Changing a nanobody at its interface with a glutaredoxin family protein

The starting design was a 126-residue nanobody set against the helices and loops of a glutaredoxin family protein from Staphylococcaceae. All structures here, and the effects of all changes, were computed rather than measured.

The target sequence: MRLKLLMRNNCKLCDDAMIQLKLALDGFEDVGYESINIDFDDTLQEKYMLRIPVIMHQDKVIQEGIIDFFTIHEYIDGYFTHLGE

The starting nanobody: EVQLVESGGGVVQPGGSLRLSCAASGFTDRTYFDYWYRQAAGIERELIASIFSSGRPRYVKSVKGRFTISRDNSENTMYLQMNSLRAEDTGLYYCAKLTFEPLGSGSRYRFVEIYWGQGTLVTVSS

Co-folded model of the target and the binder:
Amino acid sequence: MRLKLLMRNNCKLCDDAMIQLKLALDGFEDVGYESINIDFDDTLQEKYMLRIPVIMHQDKVIQEGIIDFFTIHEYIDGYFTHLGE
Amino acid sequence: EVQLVESGGGVVQPGGSLRLSCAASGFTDRTYFDYWYRQAAGIERELIASIFSSGRPRYVKSVKGRFTISRDNSENTMYLQMNSLRAEDTGLYYCAKLTFEPLGSGSRYRFVEIYWGQGTLVTVSS
């Protein structure tokens, strides 16, 4: 399972989102993330510049703007519970 | 002020058992996640077990079925029961508590701070 964090440099909400995301991932094995700086892709910048930070999984937005640990943790937990069924 | 104090570490033979305790003070008991980490020499600290406020535990594969995390809210204490210990379980064991703030409506909680104990040493050797 691999999440995406859409972000830019010099973004305090993005820095906080990374902290929330990293700690939420610690509760799970086989879960990673990648950071995507939108300033290096004109299409991403146009679509997301007013929405960052954005957490995505499989092209679905999980949460955007103000990111919280609990929302991310519950999403990951629910994903693995679903697979175990 | 939050303090966490681990105890119960020691030297044990392979196949043996230990019970670690983590006594917390200065917390409200509304913490949603309590964690156990361990650190072997030359390795980064790794999460091995966690428990929700509702008492739902999670374990990494290397300890699942051997370790049991639990809480006693009346004593504000968390436990790690370690059975069938192996040499690879040797390390410094830390308890941790994550603190949160609510974000307006719903069930959104933003992580604010993690608090660590000082660690308790577990040595598994013959």
């Amino acid at each position: 399972m691999r999440l995406k964090l859409l972000m830019r440099n010099n973004c305090k909400l993005c820095d906080d989102a990374m902290i929330q995301l990293k700690l939420a991932l610690d509760g799970f094995e086989d879960v990673g993330y990648e950071s995507i700086n939108i300033d290096f892709d004109d299409t991403l910048q146009e679509k997301y510049m007013l929405r960052i930070p954005v957490i995505m999984h499989q092209d679905k937005v999980i949460q955007e703007g103000i990111i919280d640990f609990f929302t991310i943790h519950e999403y990951i937990d629910g994903y693995f519970t679903h697979l175990g069924e | 002020e939050v303090q966490l104090v681990e105890s119960g570490g020691g030297v044990v033979q392979p196949g043996g058992s230990l019970r670690l305790s983590c006594a917390a003070s200065g917390f409200t008991d509304r913490t949603y996640f309590d964690y156990w980490y361990r650190q072997a020499a030359g390795i980064e600290r790794e999460l091995i077990a966690s428990i929700f406020s509702s008492g739902r535990p999670r374990y990494v594969k290397s300890v699942k079925g051997r370790f049991t995390i639990s809480r006693d809210n009346s004593e504000n204490t968390m436990y790690l029961q370690m059975n069938s210990l192996r040499a690879e379980d040797t390390g410094l064991y830390y308890c941790a508590k994550l603190t949160f703030e609510p974000l307006g409506s719903g069930s959104r909680y933003r992580f604010v701070e993690i608090y660590w104990g000082q660690g308790t040493l577990v040595t598994v050797s013959s």

With each chain numbered sequentially, the binder's CDR3 loop ran along target residues D68 to F70, held by the backbone of Y109. Binder F33, L98 and F100 surrounded target F69, while binder F111 lay against target I19 and L23. Binder R58 and R110 formed salt bridges with target D77 and D16, and the framework met the target loop around G27. Each variant was made from the best design so far, called the template.

The first variant changed D to F at position 29, S to R at 107 and Y to L at 109, and the prediction was favorable. Binder L109 kept tyrosine's backbone hydrogen bonds and its contact with target F70. Position 107 still only grazed that ring, and 29 had no stable partner, so the contacts did not explain the gain. This became the template.

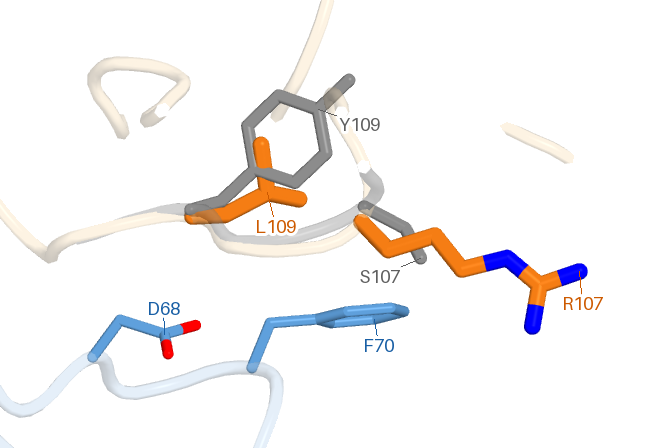
Y to L at 109 and S to R at 107, with old side chains gray, new ones orange, and target D68 and F70 blue. The close-ups each come from a single predicted structure, whose polar contacts are dashed; only those that persist from model to model count as bonds in the text.

Modeling suggested that, upon changing L to Y at position 98, R to T at 107 and F to E at 111, the binder lost much of its affinity. No reliable pose emerged. L98 and F111 had touched hydrophobic target residues, where a hydroxyl or a charge may have been costly to bury.

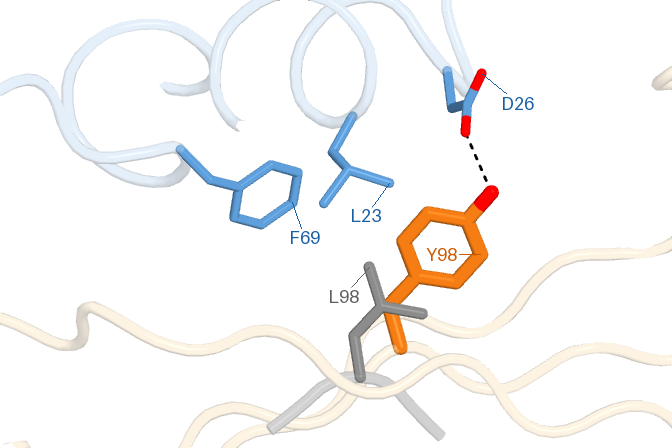
L to Y at 98, near target L23, D26 and F69.

Under R to V at position 56, R to Y at 110 and F to L at 111, predicted affinity hardly moved. Salt bridges to target E74 and D16 disappeared, but Y110 settled against target Q20, I67 and D68, and L111 touched target L23 and F69. New packing may have offset the lost charge pairs. The template stayed.

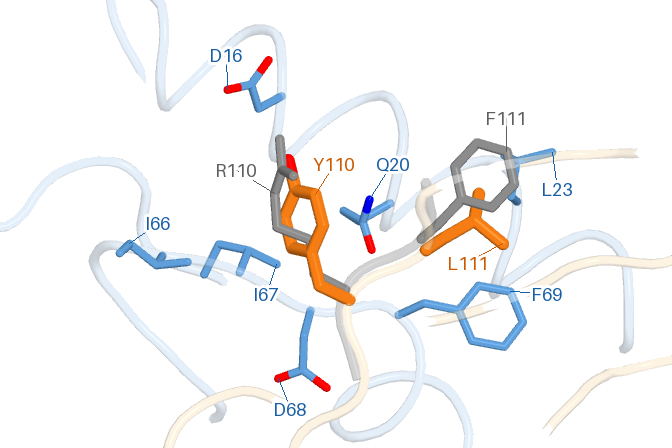
R to Y at 110 and F to L at 111, with target D16, Q20, L23 and I66 to F69.

The expected effect of R to D at position 30, F to M at 33 and P to I at 57 was beneficial. In CDR1, F33 had touched target F69, F70 and H73, whereas M33 concentrated on F69. Flexible methionine may have fitted better, though positions 30 and 57 could have shaped their loops without lasting target contact. All three changes were carried forward.

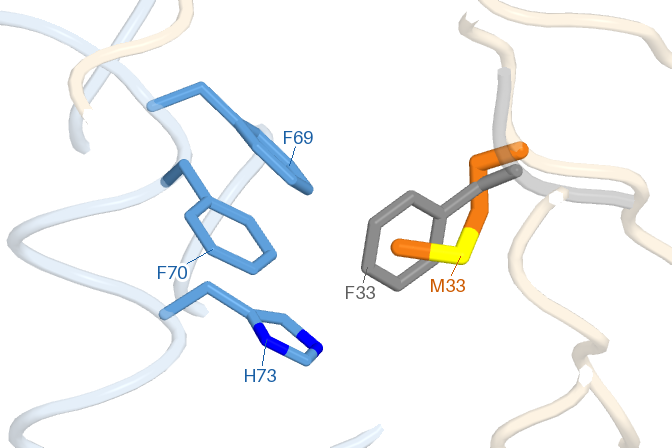
F to M at 33, beside target F69, F70 and H73.

After F to I at position 52, R to H at 108 and F to V at 111, modeled affinity was far lower. I52 lost contact with target F70, H108 traded a salt bridge to target D68 for hydrogen bonds, and V111 no longer reached target I19. The shorter side chains probably covered this surface less well.

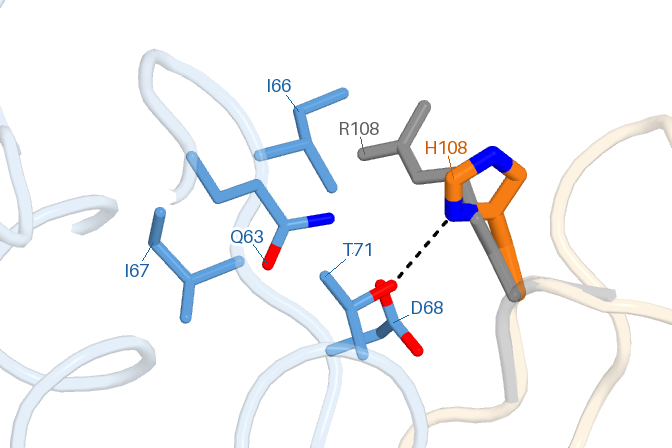
R to H at 108, near target I66, D68 and T71.

Changing F to G at position 52 and F to I at 100 was predicted to be strongly unfavorable. The complex could not be modeled with confidence. The old rings had rested on target F70 and F69 respectively, suggesting that this aromatic pair needed broad hydrophobic cover.

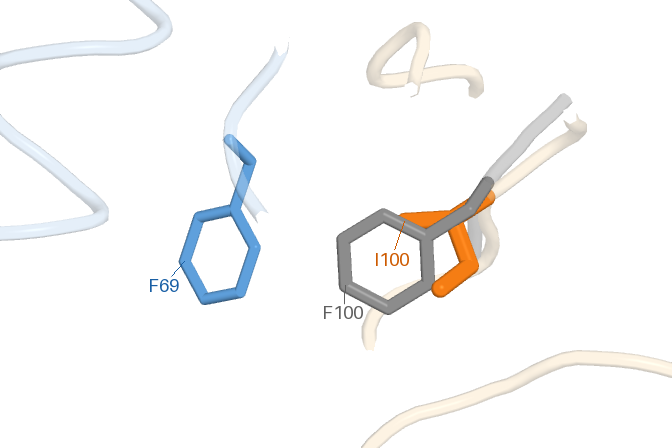
F to I at 100, laid onto the template's pose beside target F69.

With M to D at position 33 and R to G at 107, modeling suggested a large loss of affinity and gave no dependable pose. Aspartate put a charge where methionine had met target F69, a plausible penalty. Glycine may also have loosened CDR3.

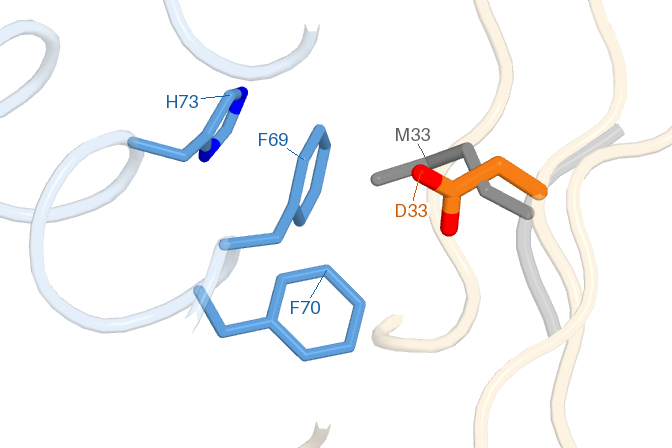
M to D at 33, with target F69, F70 and H73.

Under R to K at position 108 and L to Y at 109, computed affinity moved downward. Lysine stayed against target D68 but lost arginine's salt bridge there and its hydrogen bond to the backbone of target I66. Y109 made the same contacts as leucine, yet either change could have been responsible.

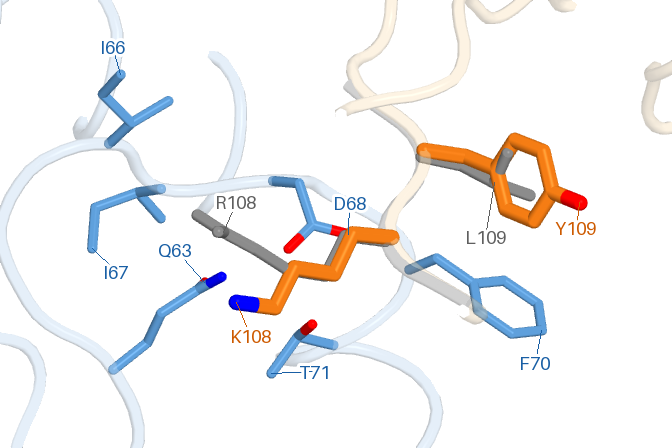
R to K at 108 and L to Y at 109, near target I66, D68 and F70.

The predicted effect of R to Q at position 58, L to H at 109 and R to G at 110 was severely detrimental. The pose shifted, salt bridges to target D16, E74 and D77 broke, and position 109 lost its backbone bonds to target D68 through F70. Removing two arginines probably weakened the attraction to this acidic face.

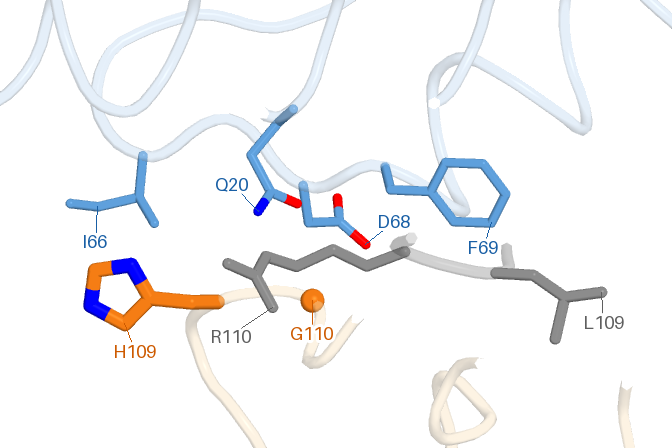
L to H at 109 and R to G at 110, with the old binder laid onto the new pose by target Q20, I66, D68 and F69.

After Y to R at position 35 and G to P at 106, predicted affinity was higher. Tyrosine had only brushed target L23 and F69, whereas arginine formed a salt bridge with target D26 and a hydrogen bond to the L23 backbone. Its long, positive side chain seemed well suited to both. P106 skimmed target F70 and may have helped by stiffening CDR3. Both changes entered the template.

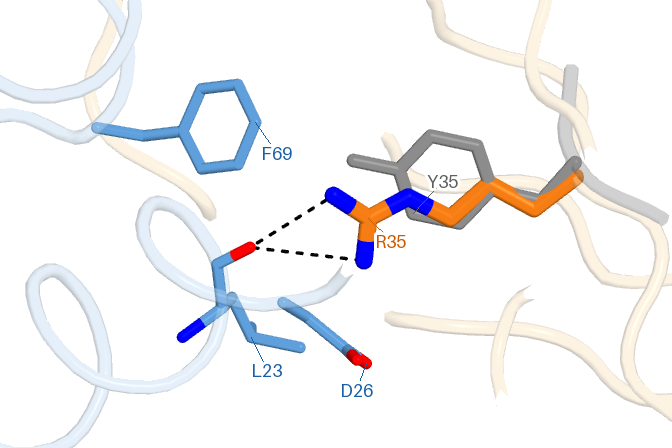
Y to R at 35, beside target L23, D26 and F69.

Changing R to Y at position 35 and L to R at 109 was strongly unfavorable in the model. The bonds to target D26 and L23 vanished, while R109 preserved leucine's contacts. That pointed toward position 35, although a new charge beside target F70 could also have hurt.

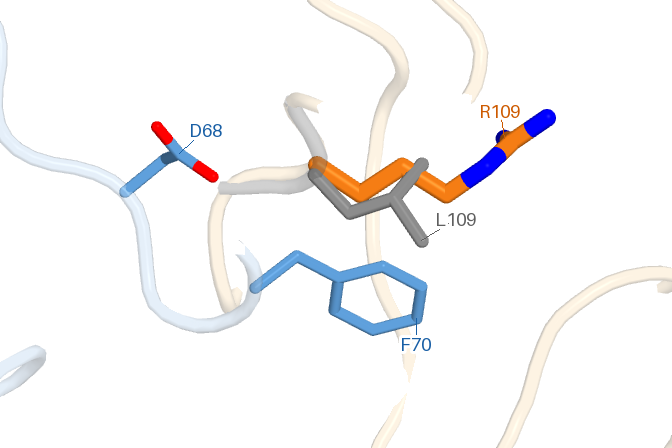
L to R at 109, near target D68 and F70.

Modeling suggested that, upon changing R to S at position 107 and R to K at 108, the binder roughly retained its affinity. Serine touched target F70 more lightly, and lysine again gave up the bonds to target I66 and D68. Neither arginine appeared essential here, but the template was kept.

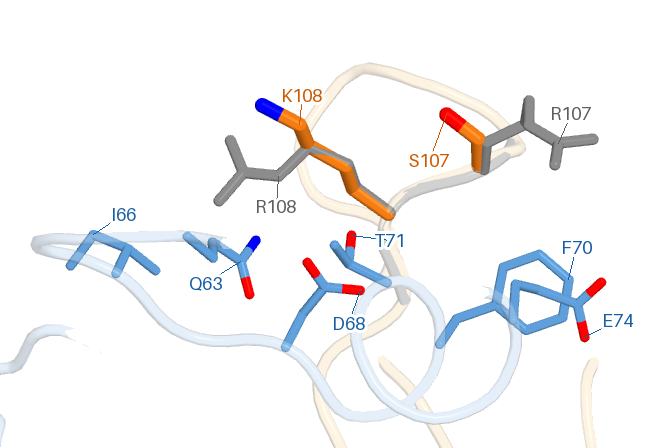
R to S at 107 and R to K at 108, with target I66, D68, F70 and T71.

Under R to T at position 35, R to I at 56 and R to K at 108, expected affinity fell steeply, and the binder's placement became uncertain. Since K108 had just been tolerated, the likelier cause was removing the arginines that paired with target D26, E74 and D77.

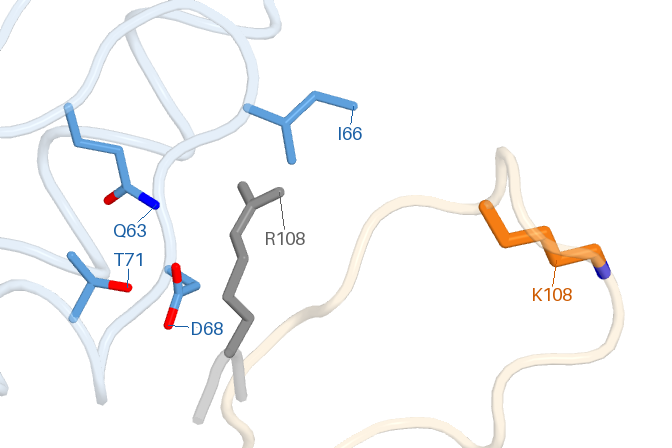
R to K at 108, laid onto the template's pose near target I66 and D68.

The modeled effect of F to V at position 52, R to D at 58 and L to V at 109 was highly detrimental. With no trustworthy pose, only the old contacts offered clues. Binder D58 might have repelled target D77, and V52 offered less surface to target F69 and F70.

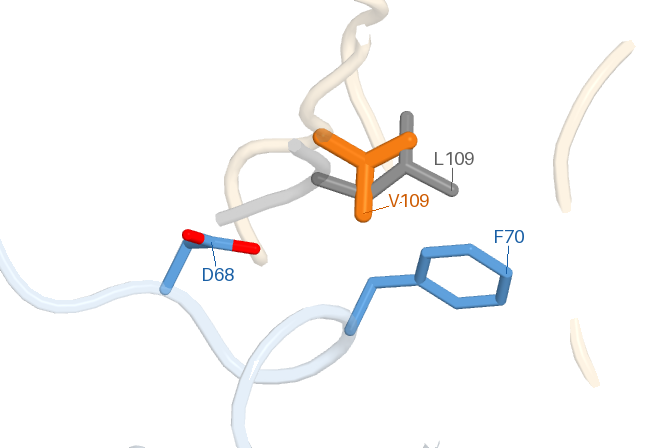
L to V at 109, laid onto the template's pose by target D68 and F70.

After F to M at position 100, R to K at 107 and L to Y at 109, predicted affinity was lower. All three positions kept their partners, leaving the cause unclear. Elsewhere, binder L98 slipped from target F69 to L23 and binder R35 lost its hydrogen bond to L23, hinting at a disturbed fit.

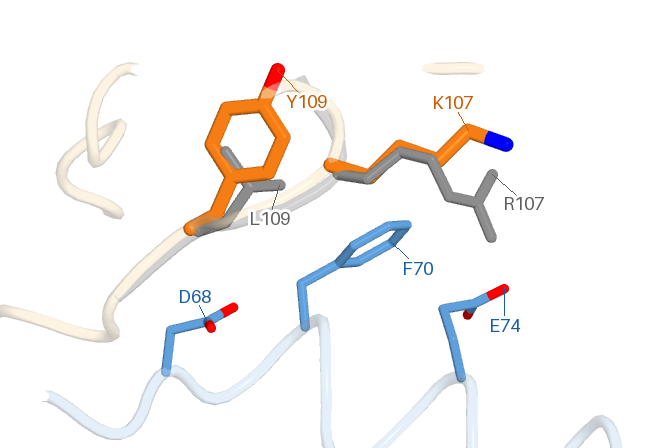
R to K at 107 and L to Y at 109, near target D68, F70 and E74.

For L to H at position 109, R to N at 110 and F to S at 111, the prediction was very unfavorable. No convincing complex was found. These polar replacements plausibly sacrificed hydrophobic contact with target I19, L23 and F70, along with the salt bridge to target D16.

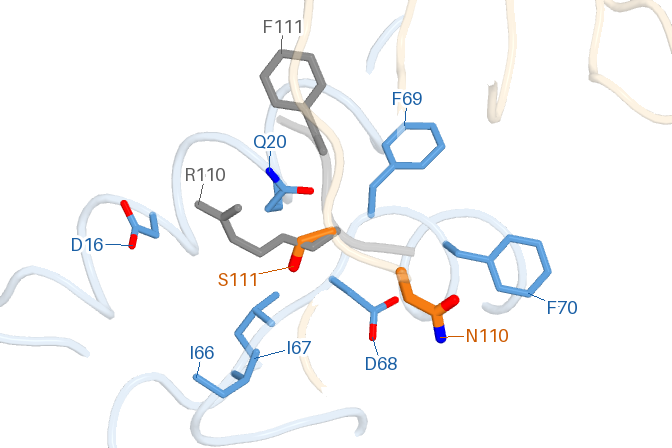
R to N at 110 and F to S at 111, with target D16, Q20 and I66 to F70.

With F to M at position 52, R to T at 58 and F to V at 100, modeling suggested that the binder lost a great deal of affinity. M52 scarcely reached target F70, and T58 lost arginine's contacts with target F28 and D77. V100 still met target F69, so the clearest damage lay in CDR2.

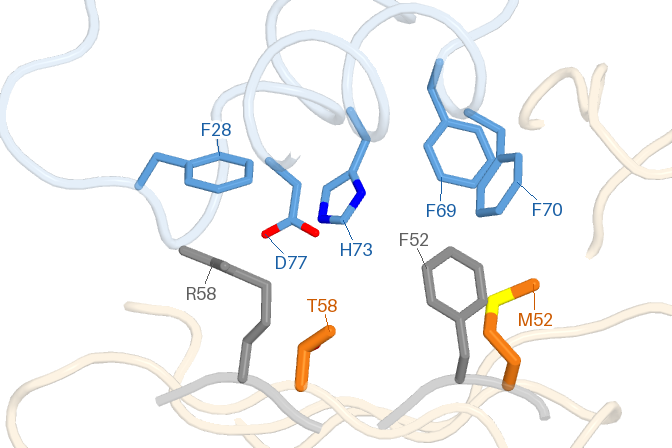
F to M at 52 and R to T at 58, near target F28, F69, F70 and D77.

Under L to F at position 98, P to L at 106 and R to Y at 108, computed affinity moved downward. F98 leaned on target L23 instead of F69, L106 had no lasting contact, and Y108 lacked the bonds to target I66 and D68. Binder R35 also lost its hydrogen bond to target L23, perhaps crowded by F98.

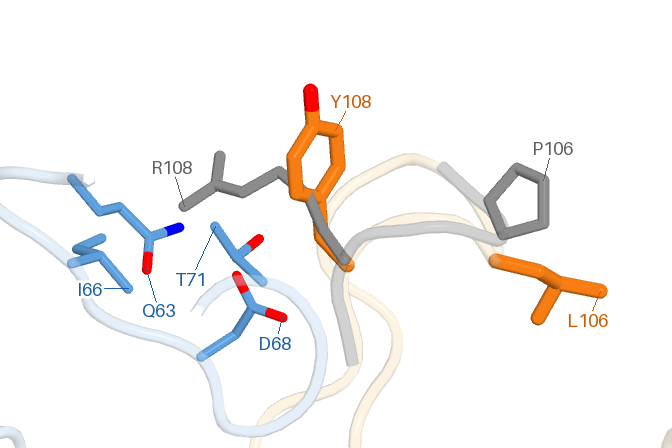
P to L at 106 and R to Y at 108, near target I66, D68 and T71.

The best design was the template that introduced R35 and P106, and it was predicted to bind far better than the start. It also carried F29, D30, M33, I57, R107 and L109, and its interface was modeled with confidence.

Its sequence: EVQLVESGGGVVQPGGSLRLSCAASGFTFDTYMDRWYRQAAGIERELIASIFSSGRIRYVKSVKGRFTISRDNSENTMYLQMNSLRAEDTGLYYCAKLTFEPLGSPRRLRFVEIYWGQGTLVTVSS

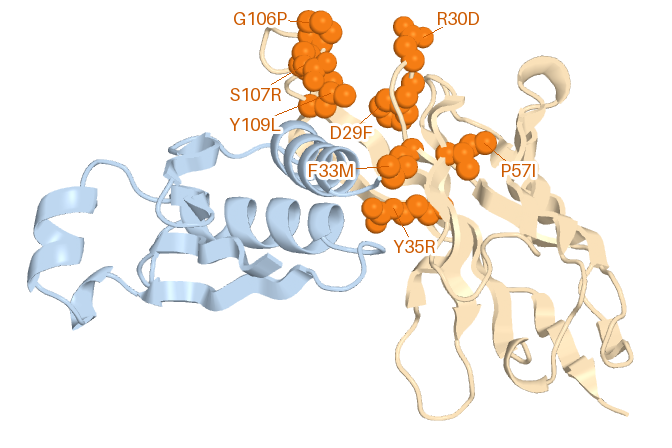
The final complex, with the target pale blue, the binder pale orange and side chains that differ from the start as orange spheres.

The predictions favored hydrophobic cover for target F69 and F70, supplied by binder M33, F52, L98, F100 and L109, with the backbone of 109 bonded to the target loop. They also favored a sizable hydrophobic residue at 111 against target L23. Around this core, they preferred arginines facing acids: binder R35 at target D26, R56 at E74 and D77, and R58 at D77. The arginines at 56, 107, 108 and 110 were replaceable in some combinations.

Because changes always came in groups, these preferences remained inferences. The predictions argued against giving up the rings at binder positions 52 and 100, placing acidic or small polar residues on the hydrophobic patch, and removing the positive charge at 35 or 58.